Changing a nanobody against a Bacillales sigma factor

The target is a sigma factor from Bacillales, possibly a single domain of it: MDNDILVKKAQKGDGEAFIQLIRQYELILYRTAKQLGLKDEDIADLLQETVMTAFEKVNTLKKGQYFNTWICRILLNNCYRFMKKNKPLATMDETVLNNLSHQDFLTLELDEALTV

The starting nanobody, numbered sequentially along its chain: QVQLVESGGGLVQAGGSLRLSCAVSGRTSSIYVVGWFRQAPGKEREFVAGILWRSGRTYVADSAKGRFTISRDNAKNSVYLQMDSLKPEDTALYYCAATAERFLVVPPLPVMYDYWGQGTQVTVSS

Predicted starting complex, target first:
Amino acid sequence: MDNDILVKKAQKGDGEAFIQLIRQYELILYRTAKQLGLKDEDIADLLQETVMTAFEKVNTLKKGQYFNTWICRILLNNCYRFMKKNKPLATMDETVLNNLSHQDFLTLELDEALTV
Amino acid sequence: QVQLVESGGGLVQAGGSLRLSCAVSGRTSSIYVVGWFRQAPGKEREFVAGILWRSGRTYVADSAKGRFTISRDNAKNSVYLQMDSLKPEDTALYYCAATAERFLVVPPLPVMYDYWGQGTQVTVSS
């Protein structure tokens, strides 16, 4: 699929192109959040925030071929922030704890890296 | 074929409340999301709130969060927008809209919605 073409159209304000991008990835994003052990009610909220962030920031994505990686990173950042607020740190493994401690920096670095 | 009819708009004092209704008729089994949008003079339509028809999950835009509540009455095939703590900036023509296609989230763009009502005017005086 030509994500680069759809991303360029969405960046020019083509709402139908943005719809096609979101529809292609909704199920993938759901499954990604589900694999983290999140409940369906929480996944729905996190997906909603991910789509809103993607809508607001799609203009910052320089290479449309990275849309999948880009939107998945937004989702994972939202999921990790939610988990940090709602789960004791002692129940997370060390890799997850290290990733959570860097989430705010990763959000900024993700935007900058994808604009490079 | 789906029809949407808004009602409940009017003139209200700042700080007051209104409840908008959206009556949904026709093939209601073919809709998946109902949303409220508003359009102030000279501005584009903006998303206000939406509800997933089957699950009842809601999403409210940041500008209305904490002040507006969206709900559904399945028995009446109706969606409501309860608007509290109204401000003059909330003055707009309010539209109810519905999607013909399934979404896992409430879509925030008007182009994603296939059915539209005619709108109901909300005017908030200072």
């Amino acid at each position: 699929m030509d994500n680069d073409i759809l991303v360029k159209k969405a960046q020019k304000g083509d709402g139908e192109a943005f719809i096609q991008l979101i529809r292609q990835y909704e199920l993938i994003l759901y499954r990604t959040a589900k694999q983290l052990g999140l409940k369906d009610e929480d996944i729905a909220d996190l997906l909603q925030e991910t789509v809103m962030t993607a809508f607001e920031k799609v203009n910052t994505l320089k290479k449309g071929q990275y849309f999948n990686t880009w939107i998945c990173r937004i989702l994972l950042n939202n999921c990790y922030r939610f988990m940090k607020k709602n789960k004791p740190l002692a129940t997370m493994d060390e890799t997850v704890l290290n990733n959570l401690s860097h989430q705010d920096f990763l959000t900024l670095e993700l935007d900058e890296a994808l604009t490079v | 074929q789906v029809q949407l009819v808004e009602s409940g708009g009017g003139l209200v004092q700042a700080g007051g409340s209104l409840r908008l209704s959206c009556a949904v008729s026709g093939r209601t089994s073919s809709i998946y999301v109902v949303g409220w949008f508003r359009q102030a003079p000279g501005k584009e339509r903006e998303f206000v709130a939406g509800i997933l028809w089957r699950s009842g999950r809601t999403y409210v835009a940041d500008s209305a969060k904490g002040r507006f509540t969206i709900s559904r009455d399945n028995a009446k095939n109706s969606v409501y927008l309860q608007m509290d703590s109204l401000k003059p900036e909330d003055t707009a023509l309010y539209y109810c809209a519905a999607t013909a296609e399934r979404f896992l989230v409430v879509p925030p763009l008007p182009v994603m919605y296939d059915y539209w009502g005619q709108g109901t005017q909300v005017t908030v005086s200072s």

All structures and binding outcomes here are computed, and none has been measured.

1. Q: What does R54S/F103P/V111E/M112E do to the starting binder? A: Computed binding goes down, and no reliable pose emerges. In CDR3, Phe103 and Met112 lay against the target's Ile19, and Val111 against its Gly15 and Glu16, while Arg54 had no steady partner. Putting acids beside a largely nonpolar patch may be costly, but the four changes cannot be judged separately.

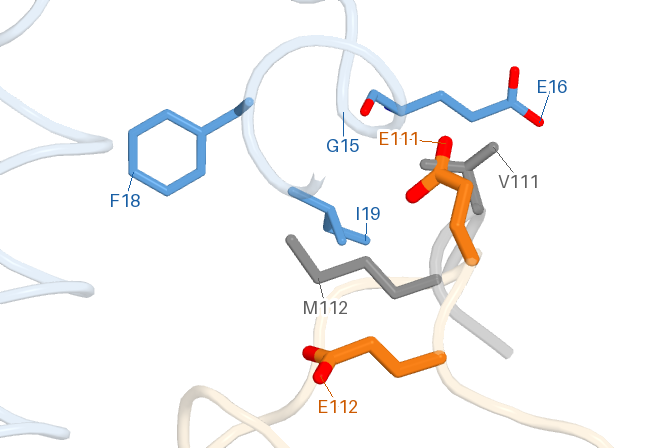
V111E/M112E near target Gly15, Glu16, Phe18 and Ile19, with old side chains gray, new ones orange and target residues blue. These views use one predicted model apiece and draw its polar contacts as dashes; the text follows the consensus of the predictions, so the two can differ.

2. Q: How does R57S/Y59R/L109M fare? A: It is predicted to be harmful, leaving the binder's placement uncertain. In CDR2, Arg57 formed a salt bridge with the target's Asp45, and Tyr59 rested on its Gln48 and Met52. Leu109 of CDR3 met target Phe18 and Phe55. Serine cannot form that bridge and arginine has no aromatic ring, so there are several possible causes.

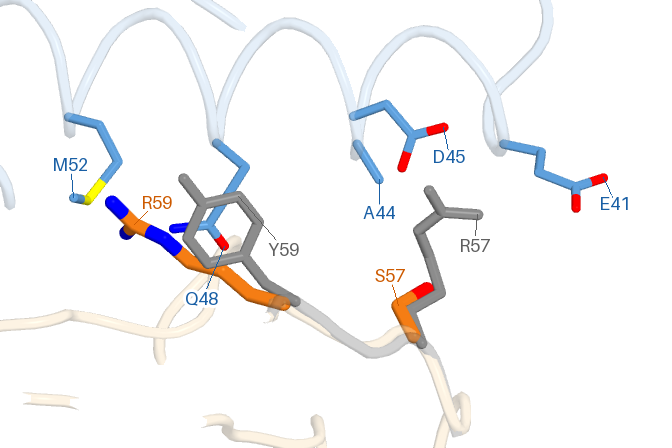
Y59R/R57S laid onto the earlier pose, near target Glu41, Asp45, Gln48 and Met52.

3. Q: What about three aromatics, R57W/L104Y/V105Y? A: Computed binding stays about level, and the starting design remains the incumbent. Trp57 gives up the salt bridge but keeps a hydrogen bond to the backbone of target Glu41. Tyr104 reaches the target's Leu27 and Tyr30 while losing a backbone hydrogen bond to Glu26, and Tyr105 trades target Leu47 for Ile22. With the binder's Leu109 also leaving target Phe18 and Phe55, gains and losses seem to cancel.

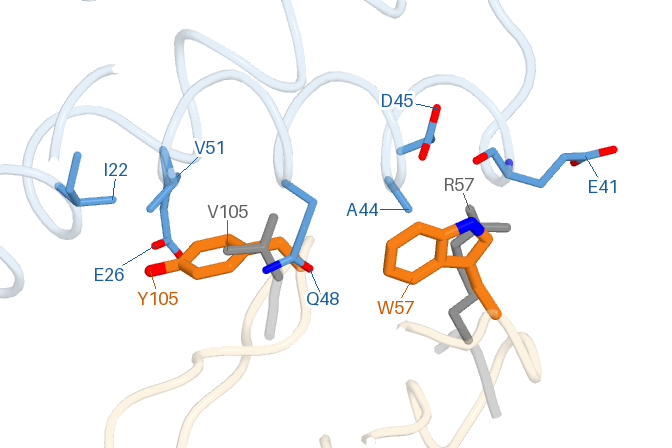
V105Y/R57W near target Ile22, Glu41, Asp45, Gln48 and Val51.

4. Q: Where does R57M/V105Y/V106Y lead? A: Computed binding goes down, with no dependable pose. Methionine cannot replace the salt bridge of Arg57, and Val106, whose backbone bonded to target Gln48, becomes much larger. Since the previous trial tolerated Tyr105 and an uncharged residue at 57, crowding by two adjacent tyrosines is a plausible, untested explanation.

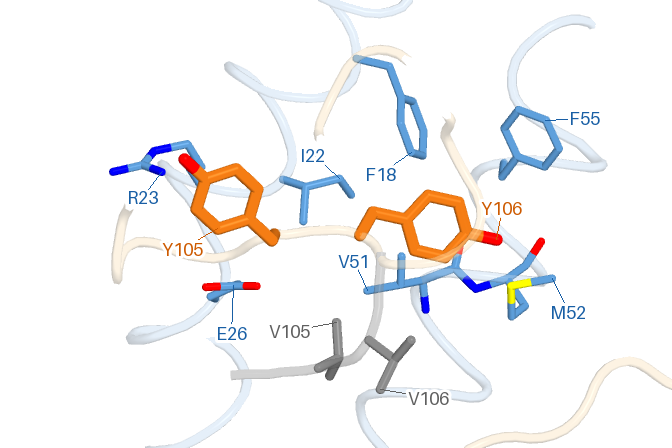
V105Y/V106Y laid onto the earlier pose, near target Phe18, Ile22, Val51 and Phe55.

5. Q: What follows from F103I/L104S/P107I, all within CDR3? A: Computed binding goes up sharply, and this becomes the incumbent. Ser104 keeps the backbone hydrogen bond that leucine made to target Glu26 and adds another, as suits a hydroxyl beside a carboxylate. Ile103 only grazes the target's Arg23 and Glu26, whereas Phe103 lay on Ile19. That target residue is now covered by Ile107, where proline had no lasting contact. The loop seems to settle better, though the credit belongs to the set.

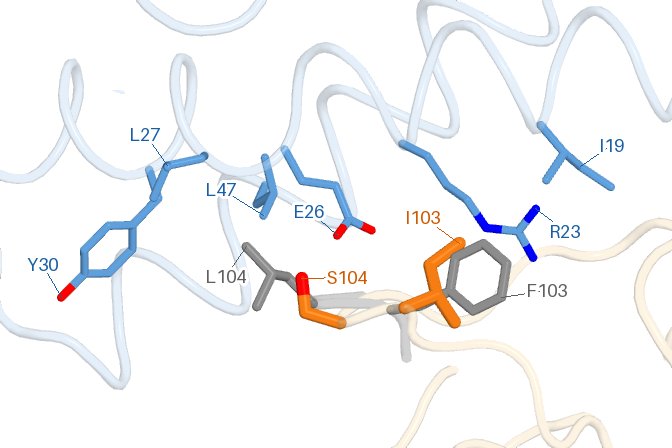
L104S/F103I near target Ile19, Arg23, Glu26 and Leu47.

6. Q: Does Y32N/V33A/T99V, in CDR1 and at the base of CDR3, make a difference? A: It is predicted to be very harmful. None of these positions touches the target steadily, before or after. Yet the binder's Arg57 loses its hold on target Glu41 and Ala44, which suggests an indirect effect on how the loops are supported.

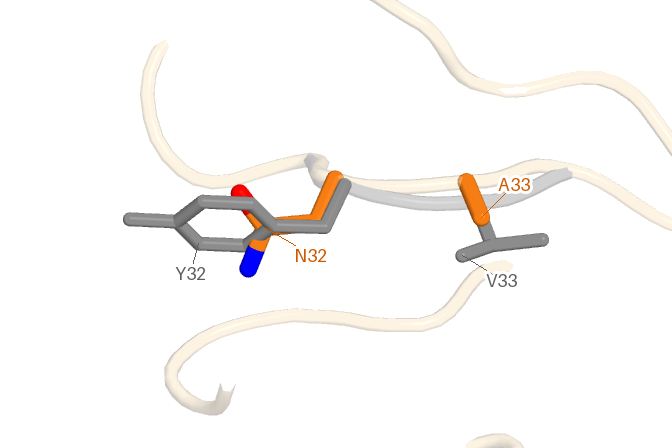
Y32N/V33A, with the old binder laid onto the new pose and no target residue close enough to draw.

7. Q: What is the effect of Y59Q/R102E/M112V? A: Computed binding goes down steeply, and the pose becomes unreliable. Tyr59 covered the target's Gln48 and Met52, the backbone of Arg102 bonded to its Arg23, and Met112 touched its Ile19. Losing the ring at 59 could matter, as could placing an acid near target Glu26, but neither is isolated.

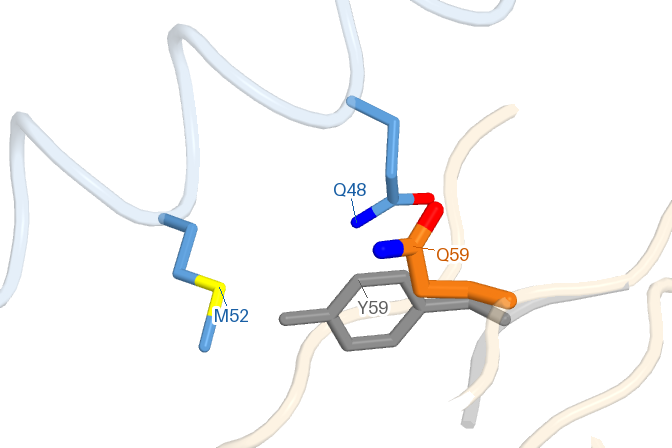
Y59Q beside target Gln48 and Met52.

8. Q: What happens with the single charge reversal E101R? A: The change is predicted to be helpful and joins the incumbent. This is surprising, because Glu101 formed a salt bridge with target Arg23 and Arg101 has no steady partner. The binder's Pro108 does gain contact with target Phe55, so the loop may sit differently, but the contacts at 101 do not explain the gain.

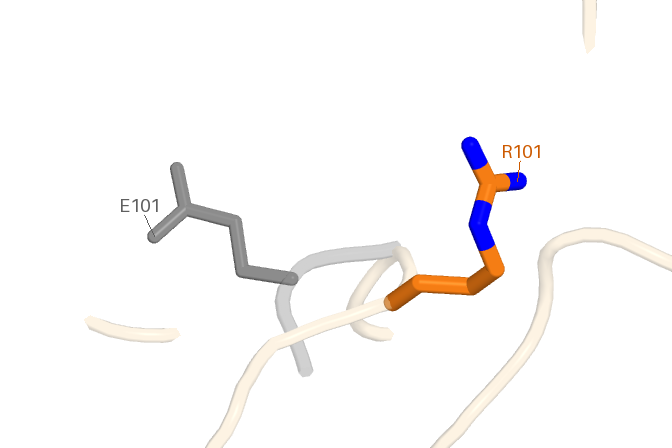
E101R, with the old binder laid onto the new pose and no target residue near enough to show.

9. Q: And T99V/R101E/V111E/M112A, which restores that glutamate? A: Computed binding goes up, and all four changes are carried forward. Neither 99 nor 101 makes steady contact. Glu111 rests against target Glu16, which valine only brushed, and the small Ala112 still reaches target Ile19. Elsewhere, the binder's Arg102 gains a salt bridge with target Glu26, and Ile103 gains target Leu47. The benefit may lie in this reseating of CDR3. Both T99V and V111E appeared in losing sets earlier, so a set's outcome says little about each member.

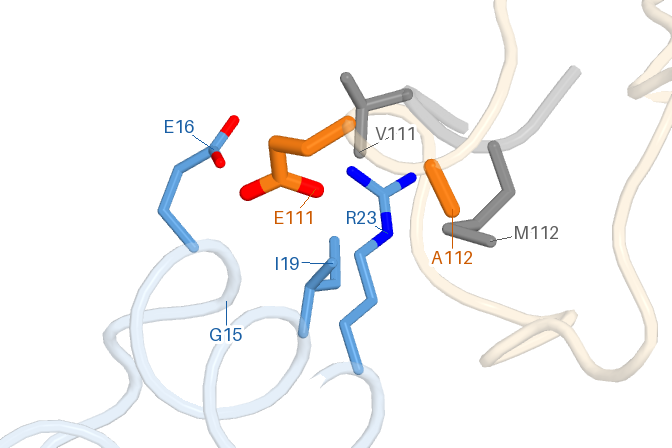
V111E/M112A near target Gly15, Glu16, Ile19 and Arg23.

10. Q: How does the incumbent respond to Y59F/P108L/A112D? A: Computed binding goes down a long way, and no trustworthy pose is found. Position 59 loses only a hydroxyl. Leucine removes the rigid ring of Pro108, which sat on the target's Met52 and Phe55, and aspartate puts a charge where Ala112 touched its Ile19. The latter two look more disruptive, though that is only an inference.

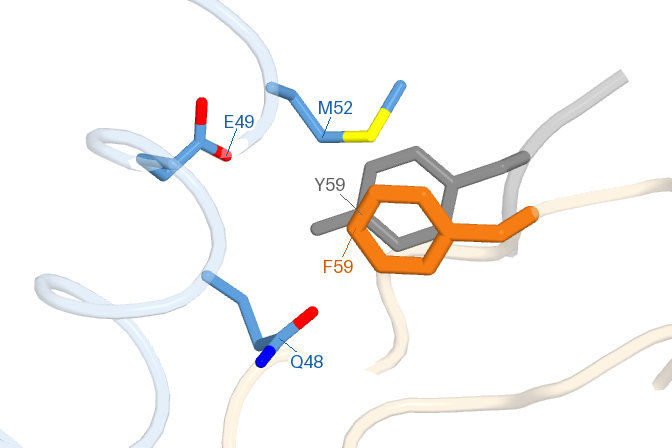
Y59F beside target Gln48, Glu49 and Met52.

11. Q: What does I103F/S104L/V105I bring? A: The set is predicted to be strongly harmful. Ile103 fitted against the target's Glu26, Leu27 and Leu47, whereas phenylalanine just skims Leu47. Leu104 touches more of the target than serine did but loses the hydrogen bond to Glu26, and the binder's Arg102 loses its salt bridge there too. Ile105 keeps the backbone bond to target Gln48. Extra nonpolar contact apparently does not repay these losses.

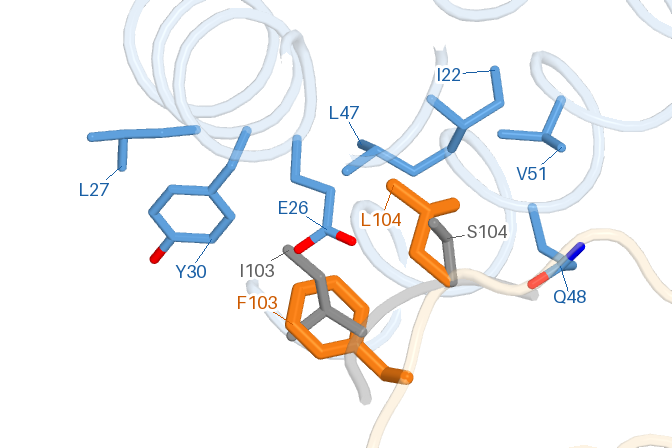
S104L/I103F near target Ile22, Glu26, Leu27, Leu47 and Gln48.

12. Q: What does I103F do alone? A: Computed binding again goes down sharply. Phenylalanine keeps contact with target Glu26 but loses Leu27 and Leu47. This change is therefore sufficient for a large loss, probably because a flat ring fits between those leucines less well than a branched aliphatic side chain.

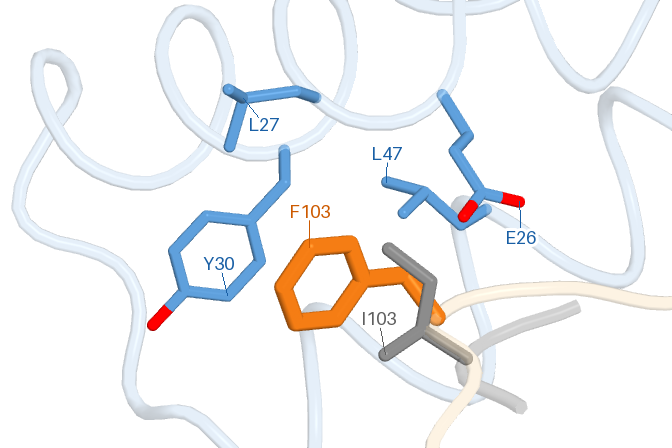
I103F among target Glu26, Leu27, Tyr30 and Leu47.

13. Q: How does I103Y compare with the incumbent? A: It is predicted to be very harmful. Tyrosine touches the target's Glu26, Leu27 and Tyr30, but both it and the neighboring Ser104 lose target Leu47. A new hydrogen bond from the binder's Tyr32 to the backbone of target Ala44 does not compensate. Both aromatics miss Leu47, which points to shape as the problem.

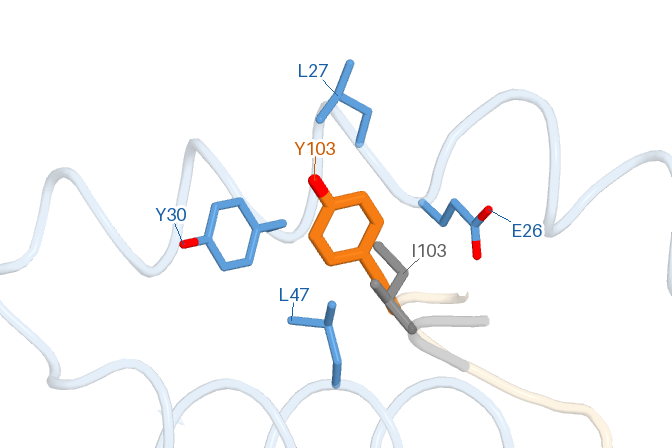
I103Y among target Glu26, Leu27, Tyr30 and Leu47.

14. Q: What comes of Y32S/R57N/R102F, with one change in each CDR? A: Computed binding goes down heavily. In the incumbent, Tyr32 hydrogen-bonds to target Gln48, while Arg57 and Arg102 form salt bridges with target Glu49 and Glu26, respectively. All three interactions vanish. Phe102 relieves the closeness of two positive charges at target Arg23 and bonds to it through the backbone, but that evidently falls short.

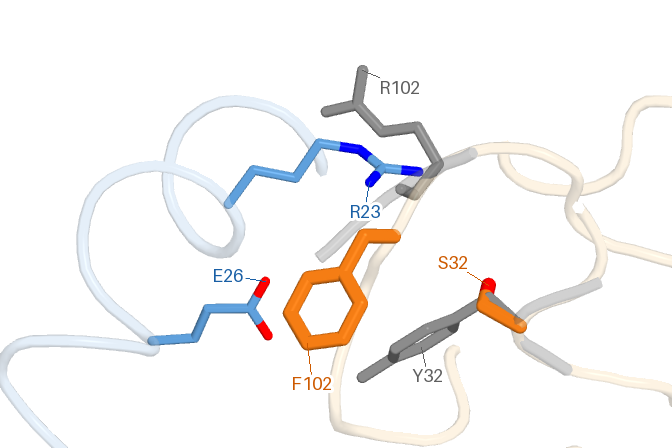
R102F/Y32S, with the old binder laid onto the new pose, and target Arg23 and Glu26.

15. Q: What about I103V, which removes one carbon? A: Computed binding goes down, though less than with either aromatic. Valine keeps the target's Glu26, Leu27 and Leu47 and even adds Tyr30, so the contacts alone do not explain the drop. The shorter side chain may fill the space less snugly.

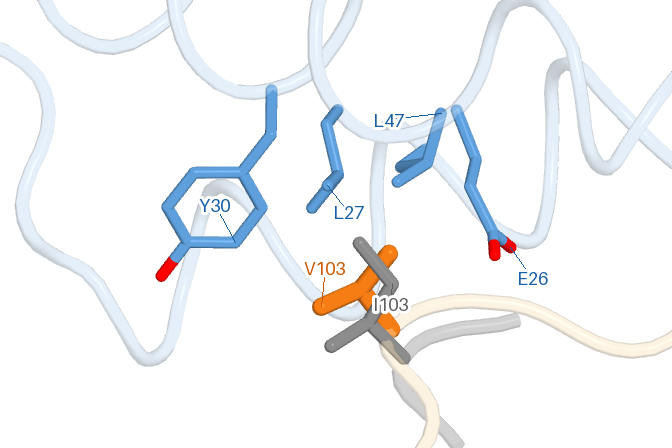
I103V among target Glu26, Leu27, Tyr30 and Leu47.

16. Q: What does E111R do, next to the target's Glu16? A: It is predicted to be strongly harmful. Opposite charges might be expected to attract, yet arginine forms no salt bridge and only grazes target Glu16 and Ile19. The binder's Tyr32 also loses its packing on target Gln48, and Val106 leaves target Ile19. The position may matter more for seating the loop than for pairing charges.

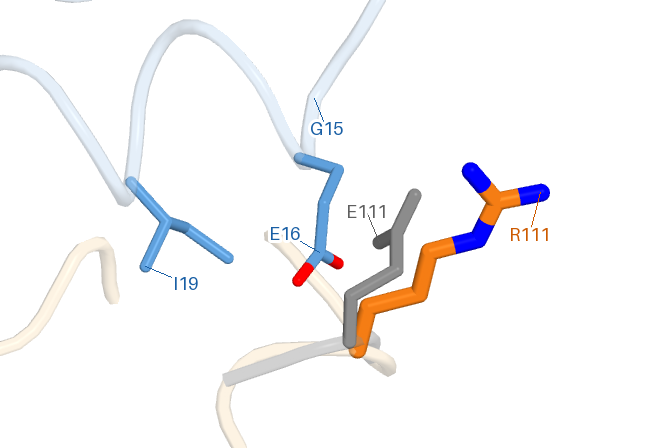
E111R near target Gly15, Glu16 and Ile19.

17. Q: How does S104H/V106T/P108L/L109P turn out? A: Computed binding goes down steeply, and the pose shifts. His104 loses the hydrogen bond to target Glu26. Val106, Pro108 and Leu109 together covered the target's Phe18, Ile19, Ile22, Met52 and Phe55, but their replacements reach only Ile19. A polar threonine and a relocated proline plausibly spoil this hydrophobic fit, and new CDR2 contacts with target Asp45 do not make up for it.

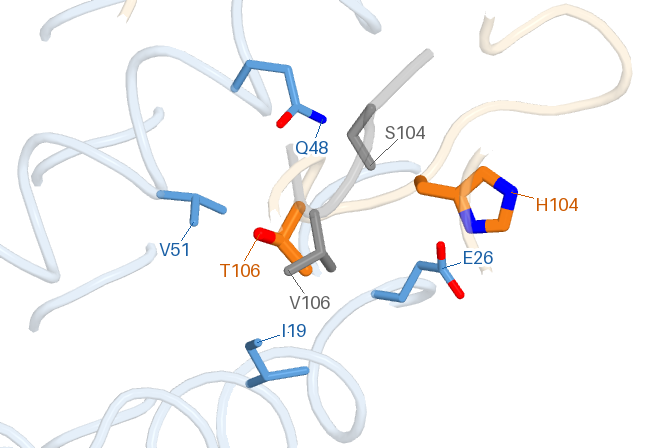
V106T/S104H, with the old binder laid onto the new pose, near target Ile19, Glu26, Gln48 and Val51.

18. Q: What results from I103F/S104L/E111F/A112M? A: The combination is predicted to be harmful. Phe103 and Leu104 make backbone hydrogen bonds to target Arg23, but the serine hydrogen bond and the Arg102 salt bridge to target Glu26 are gone, and Pro108 leaves target Phe55. Phe111 touches the target's Gly15 and Glu16, and Met112 stays on its Ile19. The loss is milder than with I103F alone, so the other changes together seem to offset part of it.

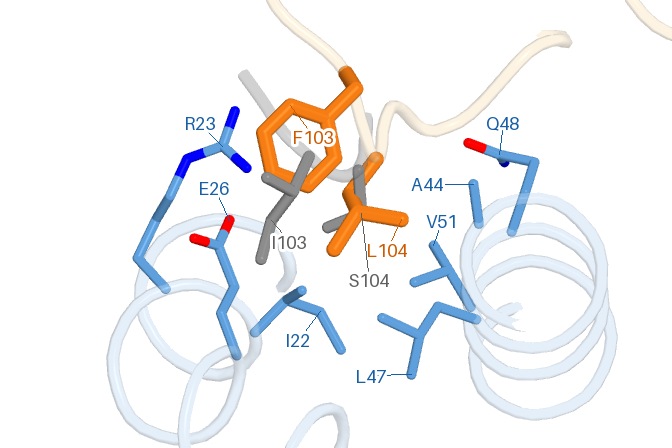
S104L/I103F near target Ile22, Arg23, Glu26, Leu47 and Gln48.

The best design is the incumbent from trial 9, which carries T99V/F103I/L104S/P107I/V111E/M112A. Its computed binding is far above that of the start, and its interface is modelled with confidence: QVQLVESGGGLVQAGGSLRLSCAVSGRTSSIYVVGWFRQAPGKEREFVAGILWRSGRTYVADSAKGRFTISRDNAKNSVYLQMDSLKPEDTALYYCAAVAERISVVIPLPEAYDYWGQGTQVTVSS

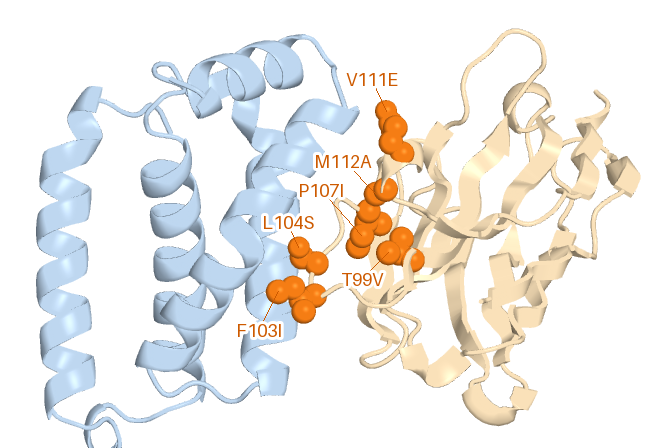
The final complex, with the target pale blue, the binder pale orange and the side chains that differ from the start as orange spheres.

The predictions favor a binder that lays a nonpolar stretch of CDR3 across the target's helices. Binder residues Val106, Ile107, Pro108 and Leu109 together cover target Phe18, Ile19, Ile22, Met52 and Phe55, and Ala112 adds to the cover on Ile19. The clearest single preference is at binder position 103, against target Leu27 and Leu47, where isoleucine beats valine and far outdoes phenylalanine or tyrosine. At binder position 111, glutamate is much preferred to arginine.

Polar partners complete the modelled interface, although the evidence for them comes from combined changes. Target Glu26 takes a hydrogen bond from the small Ser104 and a salt bridge from Arg102, and target Glu49 pairs with Arg57. Target Gln48 is held by the binder's Tyr32, Tyr59 and the backbone of Val105. The predictions argue against aromatic bulk at 103, giving up the polar contacts to Glu26, disturbing the hydrophobic run from 106 to 109, and choosing a charge simply because its opposite lies nearby.